The target is pyridoxamine 5'-phosphate oxidase from Methanomethylovorans.

Target sequence: MHEHEKEIEDLIGSIMAAELLAVLATKAPEYPYTNLVAFAATEDLKRLLFVTTRSTRKYLYLISDNRASLLIDNRSNSFIDFRDAVAINATGRVREADRENYSRLGDIYLRKHPYLRGFFSSDSSALMCMDVEKYIIVRDFQNVVELDM

Starting minibinder sequence: MKINYKPTNEKVKEAIKELGDNLKSYEIGDKIVVYSEEKEKLVAFDAETEKIVAEIDEVSKSGLGNMSEQEFYFILYQFFV

This is the structural model for those sequences.
């Protein structure tokens, strides 16, 4: 049981390290809103990070209701995905990183996305942090695993 | 099709002037982004109100190899939409 959870966490960690983009879903007034974000995960997988300017739809929606999901997958857009692709849904609450952790979390983000240093450093930008409450992992066509964090 | 934008707001005109010559502009949702590759700097403003929403330094297209226009547009989209 403990070893099984470690295998799942290792899988999540490898996917999170390899993939650059996630689909963010936010709670917009009429319909769910989705968009792509460049993301990074902390090593303990308890936090997911992305950067946005404070003038975006995603930012405004998160200020209004901070419940969100991030979908990360390794699909290749081919039929083989039905056997080989892994999809990971992370749910949690997204807030701007607090002052105490801003530098440390920023370093994690910029290690993965060094080409985004200018965007990260801008006064117009917010480093957003999801405190992950649950991972839902789908693999091997029909294998579904849920991991509470 | 490129849009030949001429702002009327004084702050926007000054910000664009400071970027210099040979600028590229991008329509990113409801924002206009003006980018100087030479200075690696951009200014973004709301197209309707002309409110500046960002002035960003150290914006390089030569990150993990030379970035295509499509890849750059995608990055801009993530930050402004």
């Amino acid at each position: 049981m403990h070893e099984h959870e470690k295998e799942i966490e290792d899988l999540i960690g490898s996917i999170m390290a390899a993939e650059l983009l996630a689909v963010l879903a936010t709670k917009a007034p009429e319909y769910p809103y989705t968009n792509l974000v460049a993301f990074a995960a902390t090593e303990d997988l308890k936090r997911l990070l992305f950067v946005t300017t404070r003038s975006t739809r995603k930012y405004l929606y998160l200020i209004s209701d901070n419940r969100a999901s991030l979908l990360i997958d390794n699909r290749s857009n081919s039929f083989i995905d039905f056997r080989d692709a892994v999809a990971i849904n992370a749910t949690g609450r997204v807030r701007e990183a607090d002052r105490e952790n801003y530098s440390r979390l920023g370093d994690i983000y910029l290690r993965k996305h060094p080409y985004l240093r200018g965007f990260f450093s801008s006064d117009s930008s917010a480093l957003m942090c999801m405190d992950v409450e649950k991972y839902i992992i789908v693999r091997d066509f029909q294998n579904v695993v849920e991991l509470d964090m | 099709m490129k849009i030949n934008y001429k702002p009327t707001n004084e702050k926007v005109k000054e910000a664009i002037k400071e970027l210099g010559d040979n600028l590229k502009s991008y329509e990113i949702g409801d924002k206009i982004v003006v980018y100087s590759e030479e200075k690696e700097k951009l200014v973004a403003f709301d197209a309707e109100t002309e409110k500046i929403v960002a002035e960003i330094d150290e914006v390089s297209k030569s990150g993990l190899g030379n970035m295509s226009e499509q890849e750059f547009y995608f990055i801009l989209y993530q930050f402004f939409v």

The structures and outcomes described here are computed predictions, plausible but not checked by experiment.

## Step 1: Positions 31, 76 and 80

With K31E, L76F and F80L together, the binder ranks far worse than the starting design, which stays the current lead. Originally, L76 and F80 in the binder's second helix rest against target F119 and T53 respectively, while K31 in its second strand grazes target S55. The variant has no reliably predicted placement, and no single replacement can be blamed.

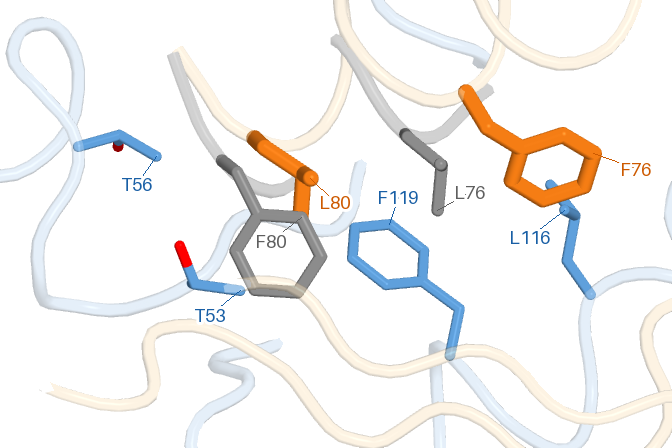
F80L and L76F near target T53, T56, L116 and F119, with old side chains gray, new ones orange and target residues blue. These views use one predicted model apiece and draw its polar contacts as dashes; a bond that most other predictions lack is treated as absent in the text.

## Step 2: The fourth strand

The pair A54L and I56V is predicted to bind more weakly. Leucine at 54 reaches target F119, where alanine only brushed S124. The shorter valine at 56 keeps target G118 and F119 but gives up S122. Binder E58 gains a backbone hydrogen bond to target G118, but binder F79 loses one to target T53, and V53 and I75 lose packing, suggesting an unfavorable shift in fit.

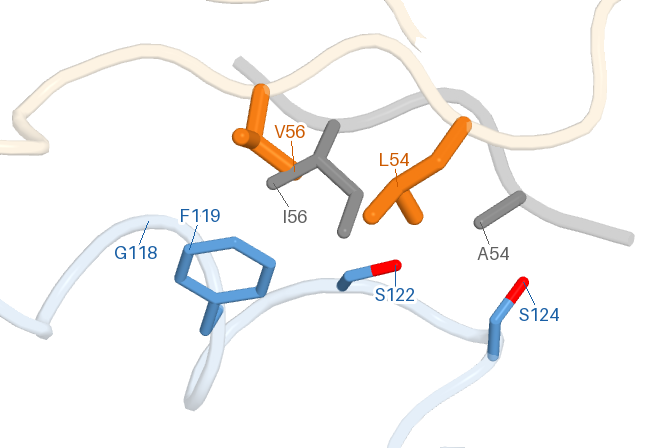
I56V and A54L beside target G118, F119, S122 and S124.

## Step 3: A longer acid

D57E leaves predicted binding essentially unchanged. At this fourth-strand position, either acid only skims target G118, so the extra carbon apparently finds nothing to do. The current lead keeps D57.

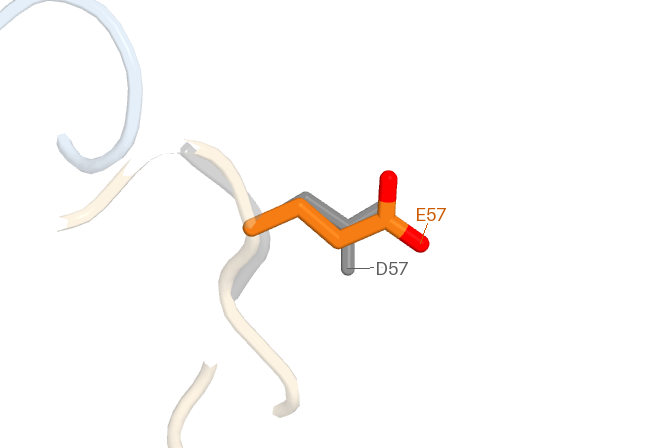
D57E, with no target residue close enough to show.

## Step 4: Glycine in the helix

Q78G greatly reduces predicted binding. The second-helix glutamine lies against target V37 and hydrogen-bonds to the backbone of A38. Glycine loses both contacts, keeping only the bond from its own backbone to target K58, and binder V53, I56 and I75 also lose packing. The empty space and glycine's tendency to loosen helices probably both matter.

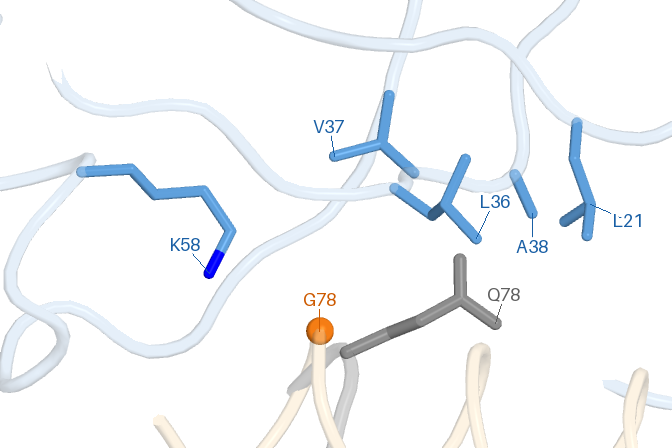
Q78G among target L21, L36, V37, A38 and K58.

## Step 5: Valine and tryptophan

Combining L64V with F80W ranks far worse. In the current lead, the binder's loop residue L64 meets target Y115, and F80 meets target T53. Valine shortens one side chain and tryptophan enlarges the other, but the variant's position is too uncertain to show which does the harm.

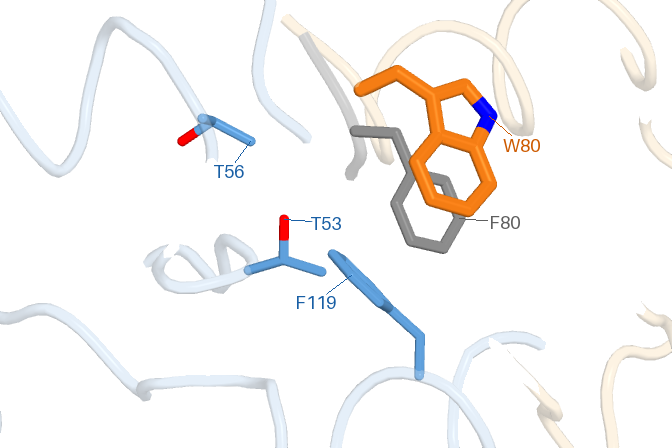
F80W near target T53, T56 and F119.

## Step 6: Positions 59 and 78

The variant carrying V59Q and Q78D is predicted to bind much more weakly. It puts a polar group in the loop where V59 touched target F119, and a charge where Q78 touched target V37. Burying either is typically costly, a possible explanation, though no dependable complex emerges to confirm it.

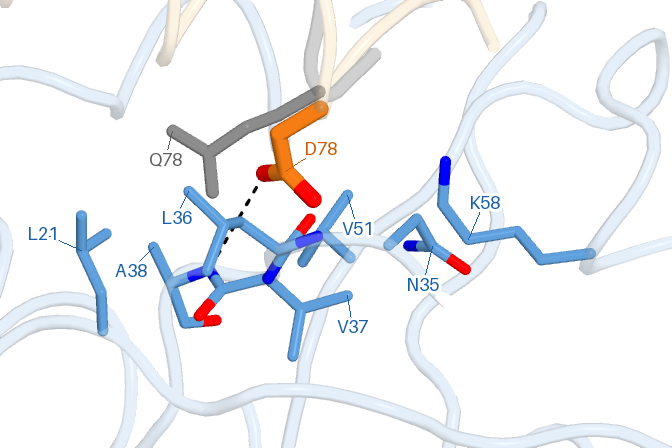
Q78D with nearby target residues, including L21, L36, V37 and A38.

## Step 7: A leucine isomer

L64I ranks about the same as the current lead and is not kept. Both side chains lean on target Y115, which suggests that this loop contact tolerates different branching when size and hydrophobicity are preserved.

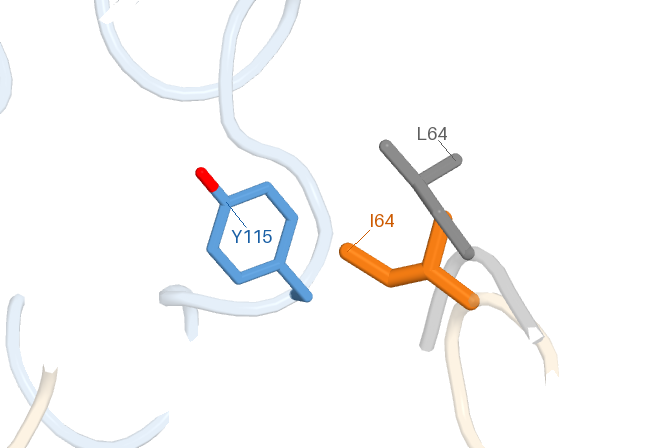
L64I beside target Y115.

## Step 8: Proline and glutamate

Predicted binding is sharply reduced by I56P with Q78E, and no clear binding arrangement remains. Proline may distort the strand that holds I56 against target G118, F119 and S122. Glutamate resembles glutamine in shape, but brings a charge next to target V37 and lacks the amide's hydrogen-bond donor. Either could be responsible.

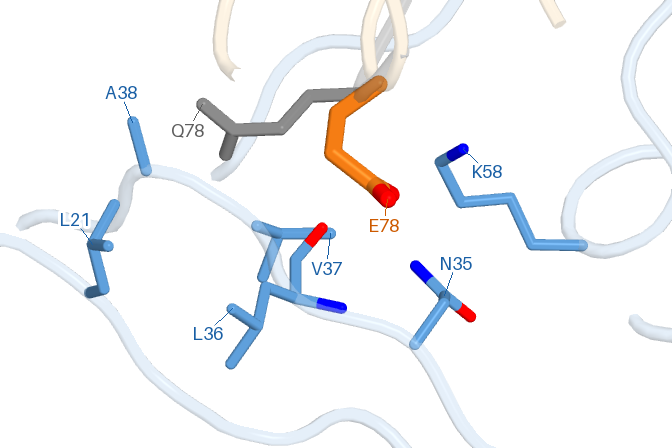
Q78E amid target L21, N35, L36, V37, A38 and K58.

## Step 9: The C-terminus

F79H, F80Y and V81G together rank far worse. In the current lead, F79 nestles among target V51, L116 and F119, F80 touches target T53, and the backbones of F79 and V81 bond to target T53 and R57 respectively. All three replacements reduce hydrophobicity, which may be why the variant cannot be placed reliably.

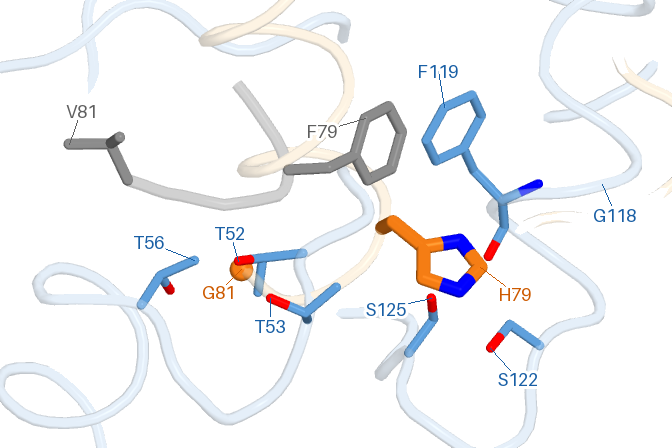
F79H and V81G, overlaid on the earlier design's pose, near target residues including T53, T56 and F119.

## Step 10: Two helix rings

With F74I and F80Y, the design is predicted to bind much more weakly. Isoleucine removes the ring that covered target L21 and L36, while tyrosine adds a hydroxyl to the ring beside target T53. The new contacts are uncertain. F80Y has now appeared in two poor variants, but never alone.

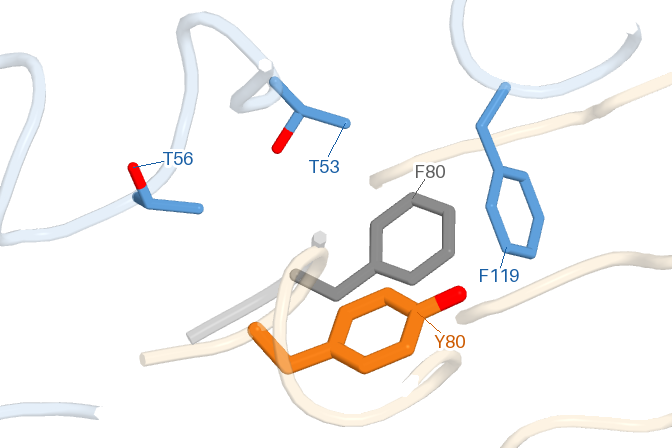
F80Y next to target T53, T56 and F119.

## Step 11: Methionine and tyrosine

L64M plus I75Y reduces predicted binding. Methionine preserves the loop's contact with target Y115. In the helix, isoleucine touched target Y115, L116 and F119; tyrosine keeps the first two and hydrogen-bonds to the Y115 backbone, but leaves F119. An added hydrogen bond does not guarantee a better design.

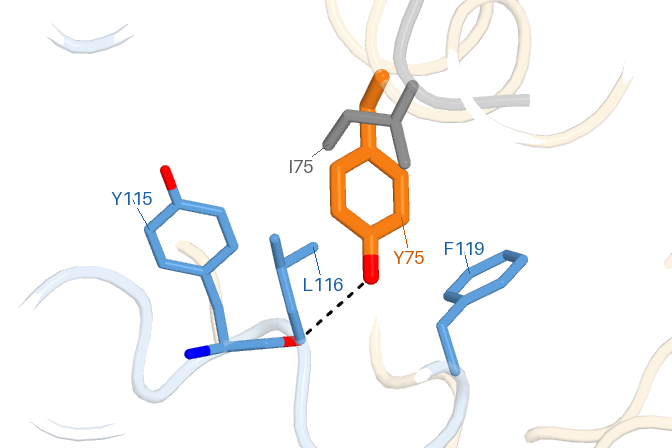
I75Y with target Y115, L116 and F119.

## Step 12: Valine at 54

A54V alone ranks far worse. The fourth-strand alanine hardly reaches target S124, yet valine leaves the binder without a convincing placement. The contacts do not explain this, nor does size alone, since the variant with the larger leucine in step 2 suffered less.

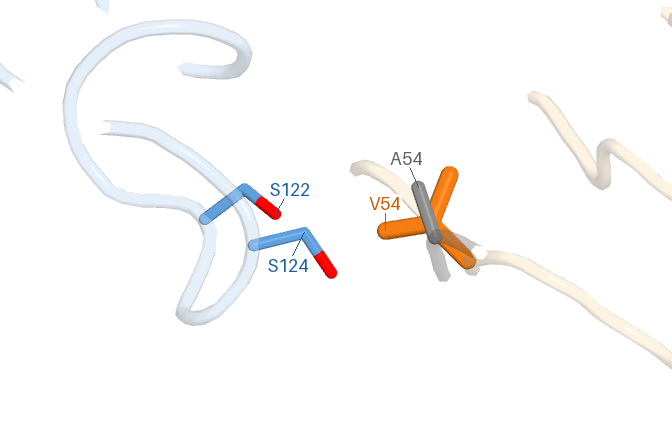
A54V near target S122 and S124.

## Step 13: Two bases and a hydroxyl

E58R, F79Y and V81K give a design that ranks worse. The loop arginine gains a hydrogen bond to target S121. Tyrosine bonds to target S124 and S125 but abandons V51 and L116, and lysine loses valine's backbone bond to target R57. Binder F80 also comes off target T53. The new polar contacts seem not to repay these losses.

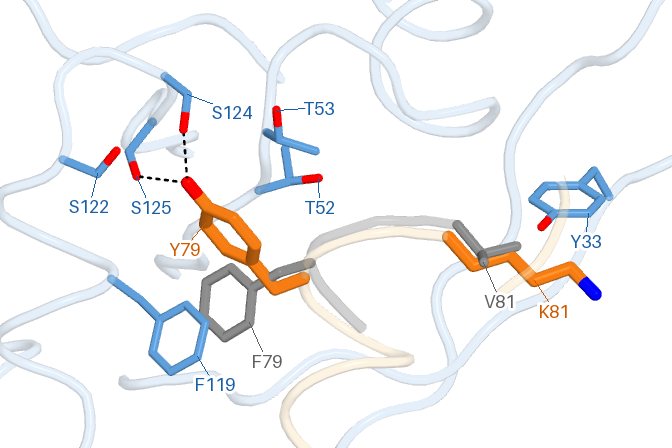
F79Y and V81K with target residues including Y33, T53, F119, S124 and S125.

## Step 14: Alanine at 55

Predicted binding is about the same after E55A. Both glutamate and alanine sit at the fringe of target S122 and S124, so this strand side chain appears to contribute little. The starting design is still the current lead.

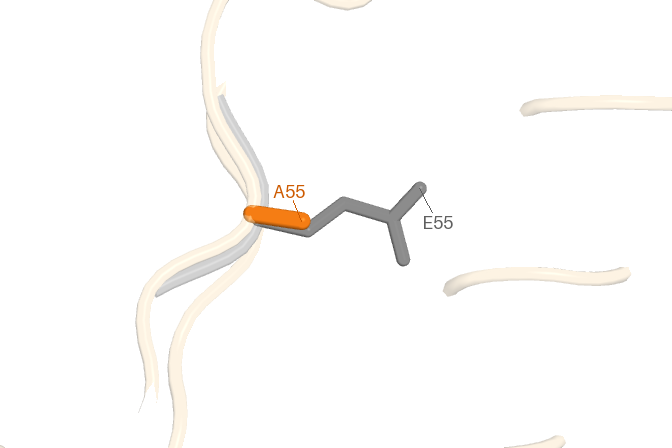
E55A, with no target residue near enough to draw.

## Step 15: Methionine at 78

The Q78M variant is predicted to bind more tightly and becomes the current lead. Methionine gives up glutamine's hydrogen bond to target A38 but extends its packing from V37 to L21 and L36, while its backbone still bonds to target K58. A flexible, nonpolar chain probably suits this hydrophobic patch better, consistent with the poor showing of the variants carrying glycine or an acid here.

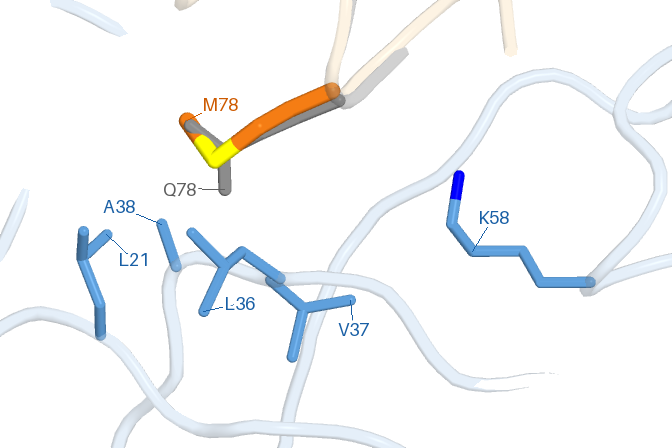
Q78M among target L21, L36, V37, A38 and K58.

## Step 16: Positions 21, 56 and 79

Adding D21E, I56V and F79L improves predicted binding, and all three are carried forward. Binder loop position 21 has no consistent target contact before or after. V56 this time retains target G118, F119 and S122. L79 loses target L116 but keeps V51, F119 and the backbone bonds to T53.

Elsewhere, the backbone of binder E55 bonds to target S122, and binder M67 and F80 reach target Y115 and F119 respectively. Binder I75 and L76 leave F119, and V53 loses its bond to target S124. The gain may come from this resettling, and cannot be assigned to one replacement.

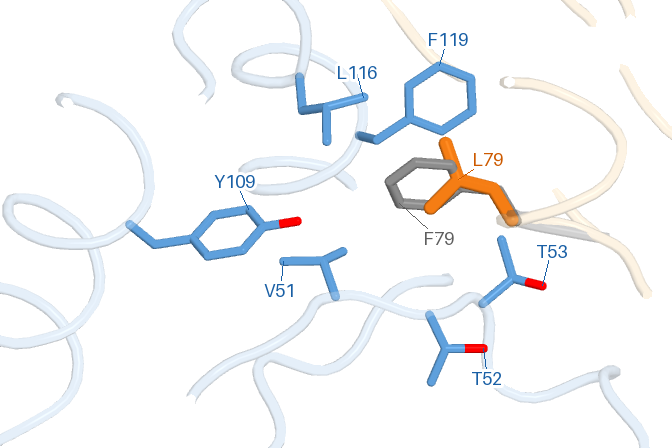
F79L surrounded by target V51, T52, T53, Y109, L116 and F119.

## Step 17: Glutamate and leucine

G63E with F80L ranks better, giving a new current lead. Where the loop glycine made no lasting contact, glutamate lies against target Y115 and forms a salt bridge with R117. Leucine at 80 keeps phenylalanine's contacts with target T53 and F119. Nearby, binder L76 regains F119 as V59 leaves it, and M78 trades target L21 for A38.

The salt bridge is an appealing explanation, though it is not tested alone. Leucine's acceptance here also casts suspicion on the other two replacements in step 1, albeit in a different background.

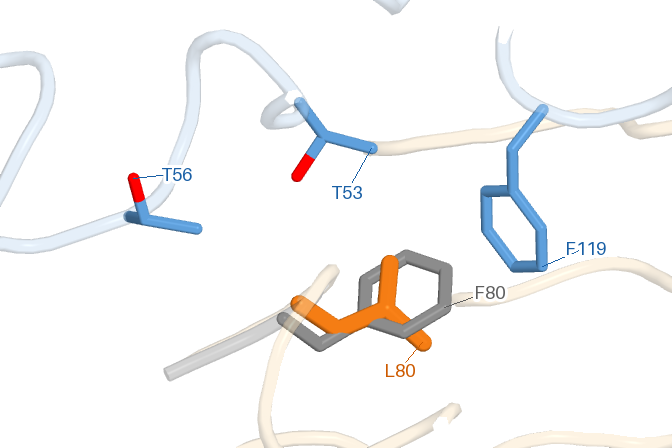
F80L beside target T53, T56 and F119.

## Step 18: Positions 57, 75 and 80

D57E, I75A and L80Q greatly reduce predicted binding, and no trustworthy complex is found. D57E was neutral earlier, so the helix replacements are likelier causes: alanine trims the side chain touching target Y115, and glutamine puts a polar group where leucine met target T53 and F119.

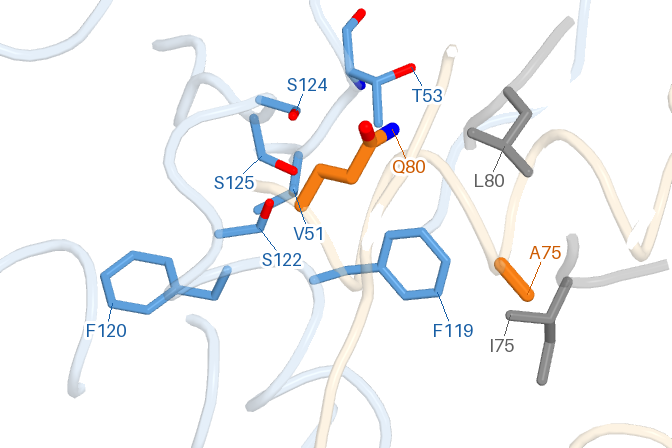
L80Q and I75A, overlaid on the earlier design's pose, near target residues including V51, T53 and F119.

## What the target favors

The best design comes from step 17. It carries D21E, I56V, G63E, Q78M, F79L and F80L, ranks far better than the start, and has a confidently predicted interface.

Final sequence: MKINYKPTNEKVKEAIKELGENLKSYEIGDKIVVYSEEKEKLVAFDAETEKIVAEVDEVSKSELGNMSEQEFYFILYMLLV

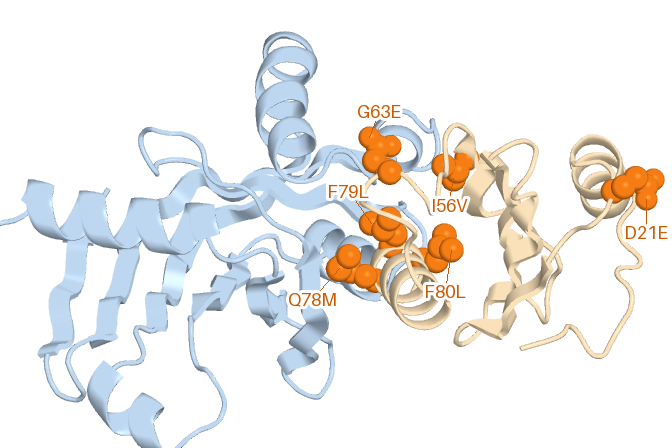
The final complex, with the target pale blue, the binder pale orange and side chains that differ from the start as orange spheres.

The predictions favor a hydrophobic face on the binder's second helix: F74 against target L21 and L36, I75 against Y115, and M78 against L36, V37 and A38. Methionine at 78 is the only replacement shown to help by itself. Leucines at 76, 79 and 80 join binder L42 and V56 around target F119, so positions 79 and 80 appear to need nonpolar side chains, but not necessarily rings. In the loop, leucine or isoleucine at 64 suits target Y115, and glutamate at 63 complements target R117.

Most polar contacts use the binder's backbone, with positions 53, 55, 78, 79 and 81 bonding to target S124, S122, K58, T53 and R57 respectively. The predictions favor preserving that arrangement, keeping alanine at 54 and avoiding glycine at 78. Less directly, the combined replacements argue against proline at 56, acids at 78, and polar groups at 75, 79 or 80, even when they offer new hydrogen bonds.